Side-chain recognition between a nanobody and a DUF2922 protein

The target was a DUF2922 domain-containing protein from Bacillaceae: MPYHIKVYVIGREQPIYESIRDDGDVNKAAKSIDGALTENKIVSFGVMKEDEVLVRSENVTHVEITETSKS

The starting binder was a nanobody of 118 residues: QVQLQESGGGLVQPGGSLRLSCIASGRTSNIKATGWFRQVPGKERTFVSGISRSGLVRYYVNSVKGRFTISRDRAKNTVYLQMNSLKPEDTAVYYCAAAERYGYYDYWGQGTQVTVSS

Computed backbone of the complex, before any changes:
């Protein structure tokens, strides 16, 4: 089931990273992101427009995950 | 064990707002996520929104995104669901649930009725 991930940081209104994933269990994604942000000073969210998106965890205000309507 | 108590339900007109609260007590140290579910009579309980223990990861189903905001107050062991721009289709019993493992909700509250009607 597809889901949207948006990463927000201090000082910006728009997410610094967003992607649509359809790699299965959204709960696994939530677990992985929460763990990474709480255990690491710097987290990579992957490549966007050929640039790796690296974020200091302390600057993340929240990560929003939105699932499409139940199907 | 973990006990969950919801509050804040009620009757509101379309376009109105309600804030639901879920207070957790007991052995809460192993809870990884807290979520809200809702149920309309004759249908299965469905997930609405969830928040990680840290509060950093917040999850919404598409039908409530932009209208509902989940948050938590760790000092009070309380999770909130702010529901704005309520619609008649939001009418349901809302349940708070807590998970010791992501995706596996082990503990449930008794529910609070939300009715959106003119």

Residues are numbered sequentially along each chain, not by an antibody scheme. All structures and effects on binding described here were computed, and none was measured in a laboratory.

The site comprised a helix and a strand of the target. Binder residues Leu56, Arg58, Tyr60 and Asn62, running from the second hypervariable loop (CDR2) into the framework, formed backbone hydrogen bonds with the strand at target Val63, Ile65 and Glu67. On the helix, target Asp34 received hydrogen bonds from the binder's Ser52, Ser54 and Tyr102, while binder Leu56 and Val57 covered nearby nonpolar surface. Each step made one change to the best design so far, called the reference.

The first change, p.Arg58His, pushed predicted binding upward, and the variant became the reference. Like the arginine before it, this CDR2 histidine lay against target His62 and made backbone hydrogen bonds with target Val63 and Ile65. A compact ring may have suited that surface better than a long, flexible chain, but the unchanged contacts did not explain the gain.

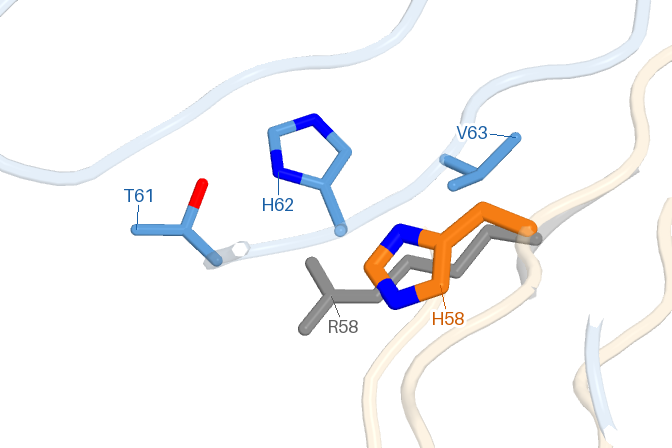
The p.Arg58His change, with the old side chain in gray, the new one in orange, and target Thr61, His62 and Val63 in blue. Dashes in these pictures mark polar contacts in a single prediction; the text follows the consensus of the predictions, so the two can differ.

For the p.Ser54Gln variant, the computed strength of binding shrank sharply. The serine in CDR2 had offered its hydroxyl to target Asp34, whereas with glutamine the binder could not be placed reliably. Glutamine can also donate hydrogen bonds, so that ability alone was apparently not enough.

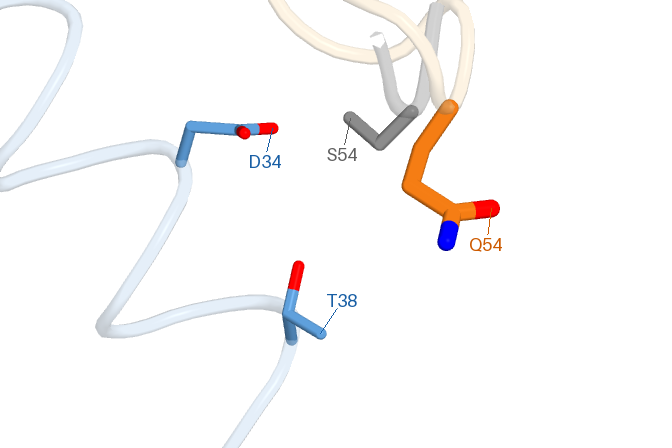
The p.Ser54Gln change beside target Asp34 and Thr38.

Following p.Tyr102Phe, the binder was predicted to hold the target more tightly, and the change was kept. This CDR3 ring lost its hydrogen bond to target Asp34, but stayed against Ala30 and Lys31 of the helix and now packed against Asp34 as well. The ring therefore seemed to be the useful part. A hydroxyl must shed water to enter an interface, and its hydrogen bond does not always repay that cost.

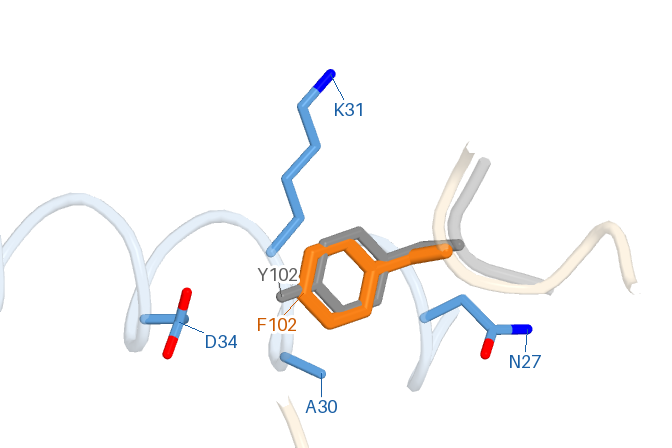
The p.Tyr102Phe change with target Asn27, Ala30, Lys31 and Asp34.

The p.Tyr59His variant was modelled as binding far less tightly than the reference. The CDR2 tyrosine had rested on target Val26, Ile65 and Glu67, with a hydrogen bond to the glutamate. Histidine gave no dependable complex, perhaps because its smaller, more polar ring was a poor partner for the nonpolar part of this patch.

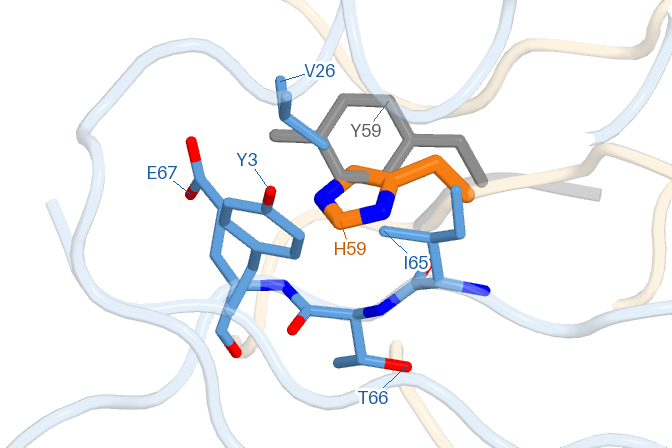
The p.Tyr59His variant laid onto the earlier pose, near target Val26, Ile65 and Glu67.

The p.Leu56Asp variant was expected to show much weaker binding than the reference. Leucine had linked CDR2 to both parts of the site, its side chain meeting target Leu37 and its backbone bonding to target Val63. No credible binding mode emerged with aspartate, probably because a carboxylate beside a leucine would lose water without gaining a polar partner.

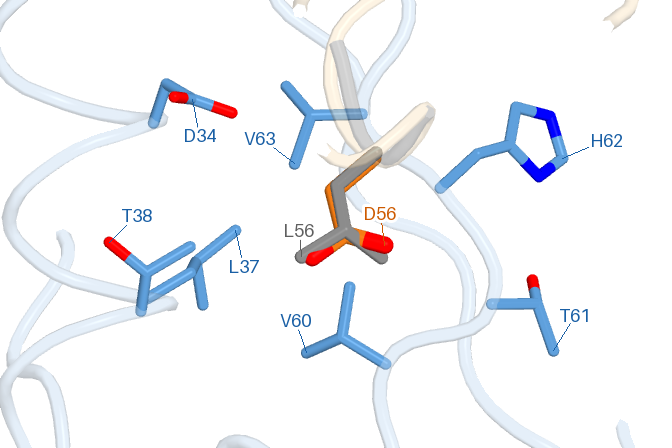
The p.Leu56Asp variant superimposed on the earlier pose, near target Asp34, Leu37 and Val63.

The p.Ser54Ile change drove predicted binding steeply downward. It replaced the hydroxyl that had bonded to target Asp34 with a branched hydrocarbon, and the binder's position became uncertain. Isoleucine presumably offered nothing to compensate for the lost bond.

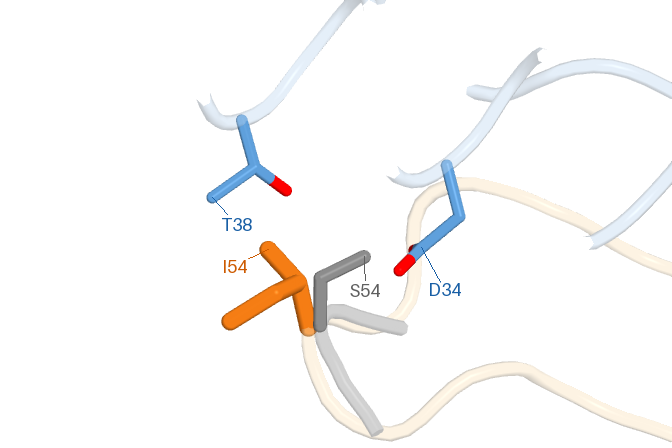
The p.Ser54Ile change next to target Asp34 and Thr38.

For p.Tyr59Glu, the modelled strength of binding fell greatly. The tyrosine's contacts with target Val26, Ile65 and Glu67 gave way to no well-defined arrangement. Glutamate would have brought negative charge to a partly nonpolar patch that already held an acid, a plausible reason for the loss.

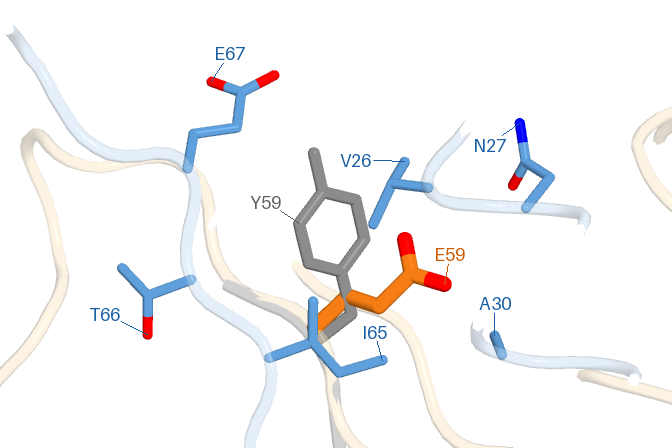
The p.Tyr59Glu variant laid onto the earlier pose, with target Val26, Ala30, Ile65 and Glu67.

After p.Ser54His, the binder was predicted to bind much less tightly. The complex could not be modelled with confidence, so no new contacts could be assigned. Although polar, the imidazole ring appeared unable to stand in for the serine hydroxyl at target Asp34.

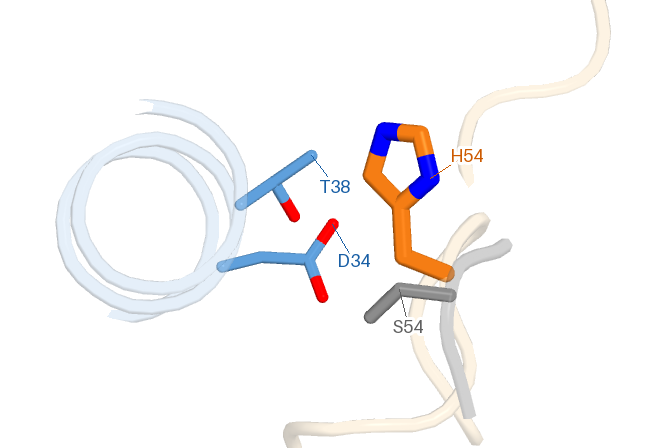
The p.Ser54His change with target Asp34 and Thr38.

In the next step, the p.Tyr59Met variant was computed to bind more tightly than the reference, and replaced it. Methionine gave up the tyrosine's packing and its hydrogen bond to target Glu67, and only grazed target Asn27, Ala30 and Ile65. Meanwhile, the binder's framework residue Phe47 came to rest against Glu67. Taken with the histidine and glutamate results, this suggested that position 59 needed hydrophobic character more than a ring or a hydrogen bond, although such light contacts did not fully explain the gain.

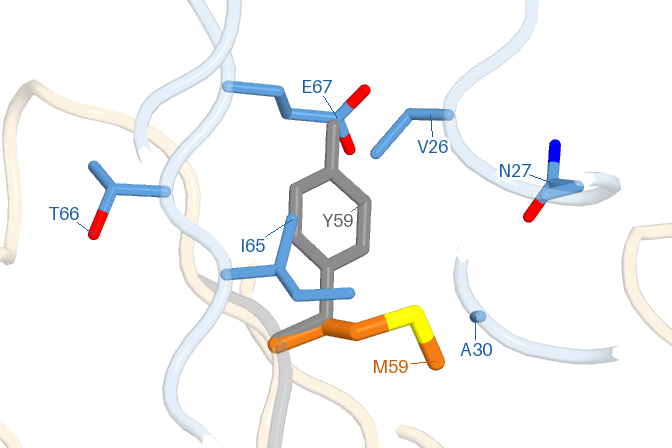
The p.Tyr59Met change among target Val26, Asn27, Ala30, Ile65 and Glu67.

The p.Ser52Arg variant was expected to show weaker binding than the reference. In CDR2, arginine stretched across target Ala30, Lys31 and Asp34 but lacked the serine's hydrogen bond to Asp34. Binder Met59 settled against Ala30, while binder Phe102 lost its packing against Ala30 and Asp34. The long side chain seemed to compete for helix surface that the CDR3 ring had already covered.

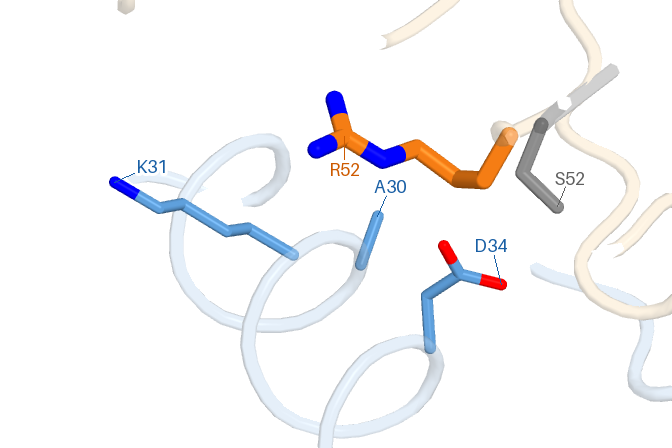
The p.Ser52Arg change beside target Ala30, Lys31 and Asp34.

The p.Ser54Tyr change moved predicted binding little either way and was not retained. Tyrosine traded the hydrogen bond to target Asp34 for packing against target Thr38. Elsewhere in the binder, Ser52 lost its bond and packing with Asp34, Phe47 left target Glu67, and Met59 gained contact with target Ala30. The new packing may have offset these losses. Since this large residue was tolerated, neither bulk nor the missing serine bond could alone explain the results with glutamine, isoleucine and histidine.

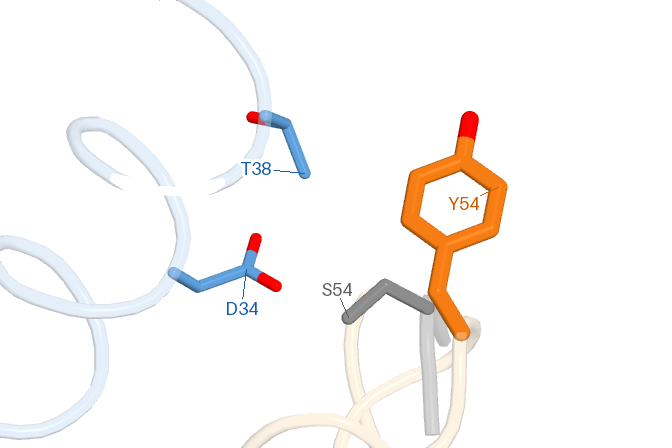
The p.Ser54Tyr change near target Asp34 and Thr38.

For the p.Val57His variant, predicted affinity dropped severely. The CDR2 valine had fitted between helix and strand, touching target Ala30, Asp34 and Ile65. Histidine yielded no trustworthy placement, and was probably too large or too polar for that space.

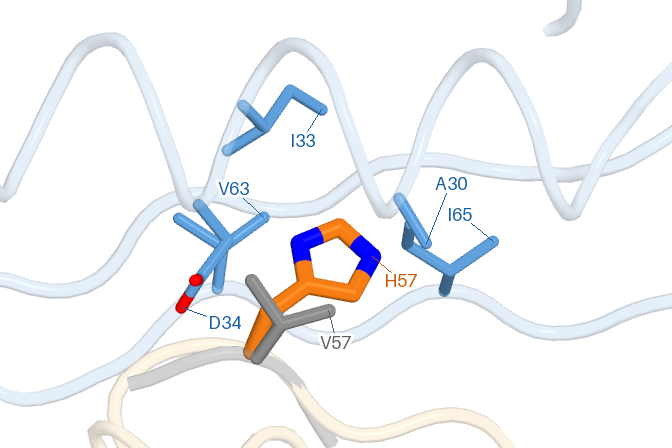
The p.Val57His variant overlaid on the earlier pose, with target Ala30, Ile33, Asp34 and Ile65.

Following p.Leu56Ile, the binder was expected to bind about as tightly as the reference, which stayed in place. Isoleucine preserved the contact with target Leu37 and the backbone bond to target Val63, and binder Met59 gained packing against target Ala30. The position apparently accepted either branching pattern in a hydrocarbon of this size.

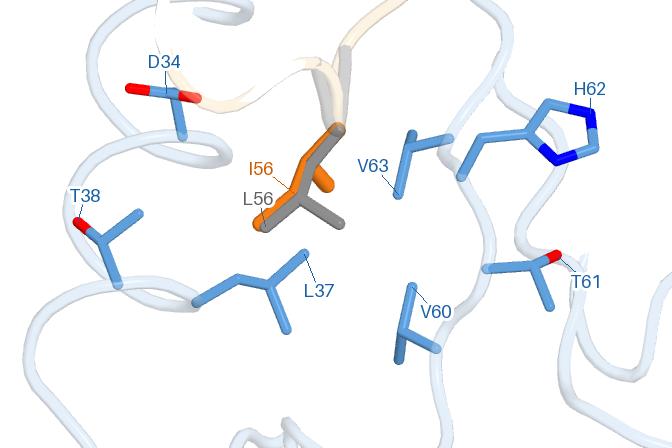
The p.Leu56Ile change with target Leu37, Thr38 and Val63.

The p.Leu56Glu variant was modelled as binding far less tightly than the reference. Where leucine had met target Leu37, glutamate left the complex unresolved. Its extra methylene brought no rescue relative to aspartate, which suggested that polarity mattered more than reach.

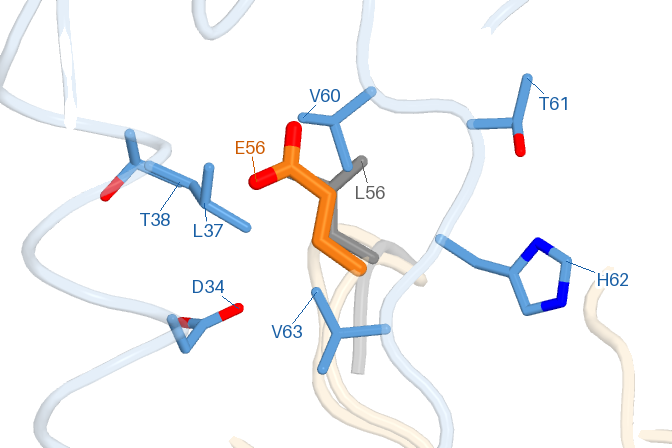
The p.Leu56Glu variant laid onto the earlier pose, beside target Asp34, Leu37 and Val63.

The p.Phe102Glu variant was predicted to show weaker binding than the reference. The ring had covered target Asn27, Ala30, Lys31 and Asp34. Glutamate touched target Asn27, Lys28 and Lys31, forming a salt bridge with Lys31 and a hydrogen bond to the Lys28 backbone, while binder Met59 gained contact with Ala30. However, the glutamate no longer covered Ala30 or Asp34 and lay near the like charge of target Asp25. Lost ring packing and repulsion probably outweighed the new polar bonds.

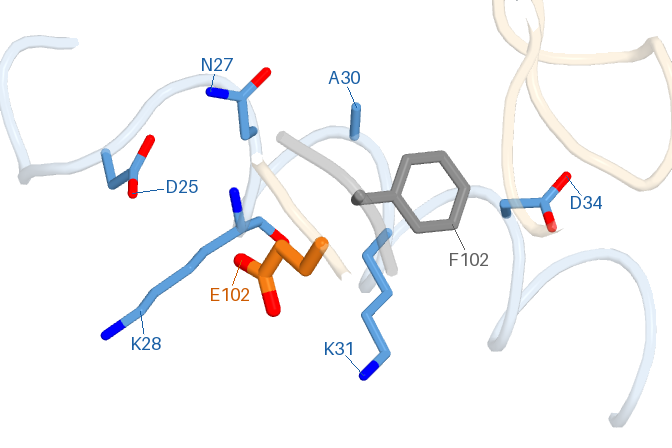
The p.Phe102Glu change among target Asp25, Asn27, Lys28 and Lys31.

The p.Phe102Trp change left computed binding essentially where it was, and phenylalanine was retained. The indole lay on target Ala30, Lys31 and Asp34, without the contact to Asn27. This face of the helix seemed to accommodate a larger aromatic ring without rewarding it.

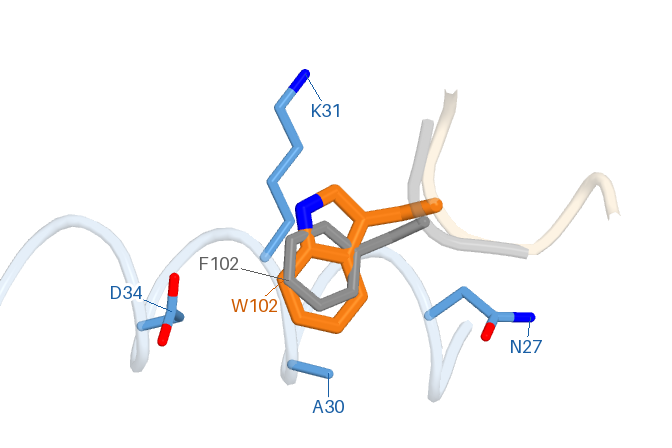
The p.Phe102Trp change with target Asn27, Ala30, Lys31 and Asp34.

For the p.Leu56Thr variant, the predicted strength of binding shrank drastically. The leucine's contacts with target Leu37 and Val63 gave way to an uncertain binding mode. Threonine branches like the tolerated isoleucine but is smaller and carries a hydroxyl, so the position appeared to need substantial nonpolar surface as well as an absence of charge.

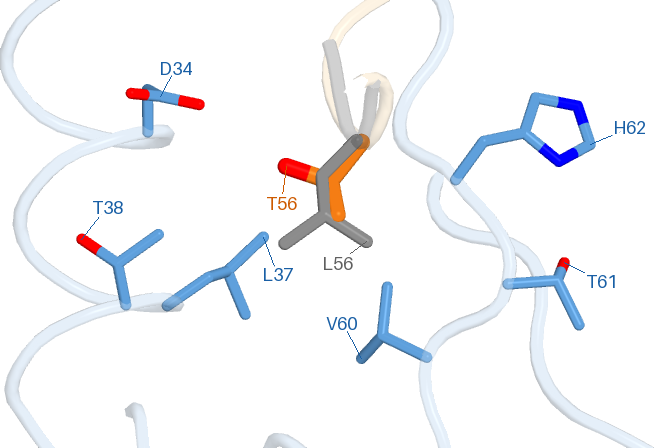
The p.Leu56Thr variant superimposed on the earlier pose, near target Asp34, Leu37 and Thr38.

The best design overall combined p.Arg58His, p.Tyr59Met and p.Tyr102Phe. It was predicted to bind far more strongly than the starting nanobody, through a confidently modelled interface.

Its sequence was: QVQLQESGGGLVQPGGSLRLSCIASGRTSNIKATGWFRQVPGKERTFVSGISRSGLVHMYVNSVKGRFTISRDRAKNTVYLQMNSLKPEDTAVYYCAAAERFGYYDYWGQGTQVTVSS

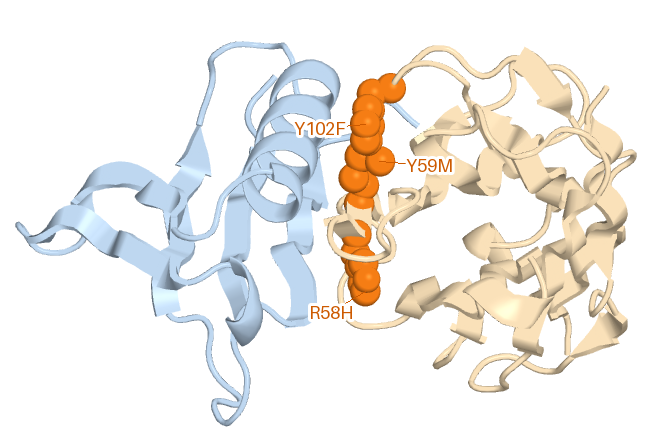
The final complex, with the target in pale blue, the binder in pale orange and the side chains that differ from the start as orange spheres.

The predictions favored a binder that paired its backbone with the target strand, through positions 56, 58, 60 and 62, while covering the helix with mostly nonpolar side chains. The binder's framework added packing through Phe47, Tyr60, Val61 and Lys65, none of which was varied. Among the binder positions tested, the preferences were leucine or isoleucine at 56 against target Leu37, valine at 57 between helix and strand, histidine over arginine at 58, methionine over tyrosine at 59, and phenylalanine or tryptophan at 102 across target Ala30 and Lys31. Serines at 52 and 54 supplied the hydrogen bonds to target Asp34, with tyrosine a roughly equal alternative at 54.

The predictions disfavored acidic residues at binder positions 56, 59 and 102, even where a salt bridge formed. They also weighed against threonine at 56, histidine at 54, 57 or 59, glutamine or isoleucine at 54, and arginine at 52. On this surface, well-fitted nonpolar side chains generally counted for more than additional polar groups.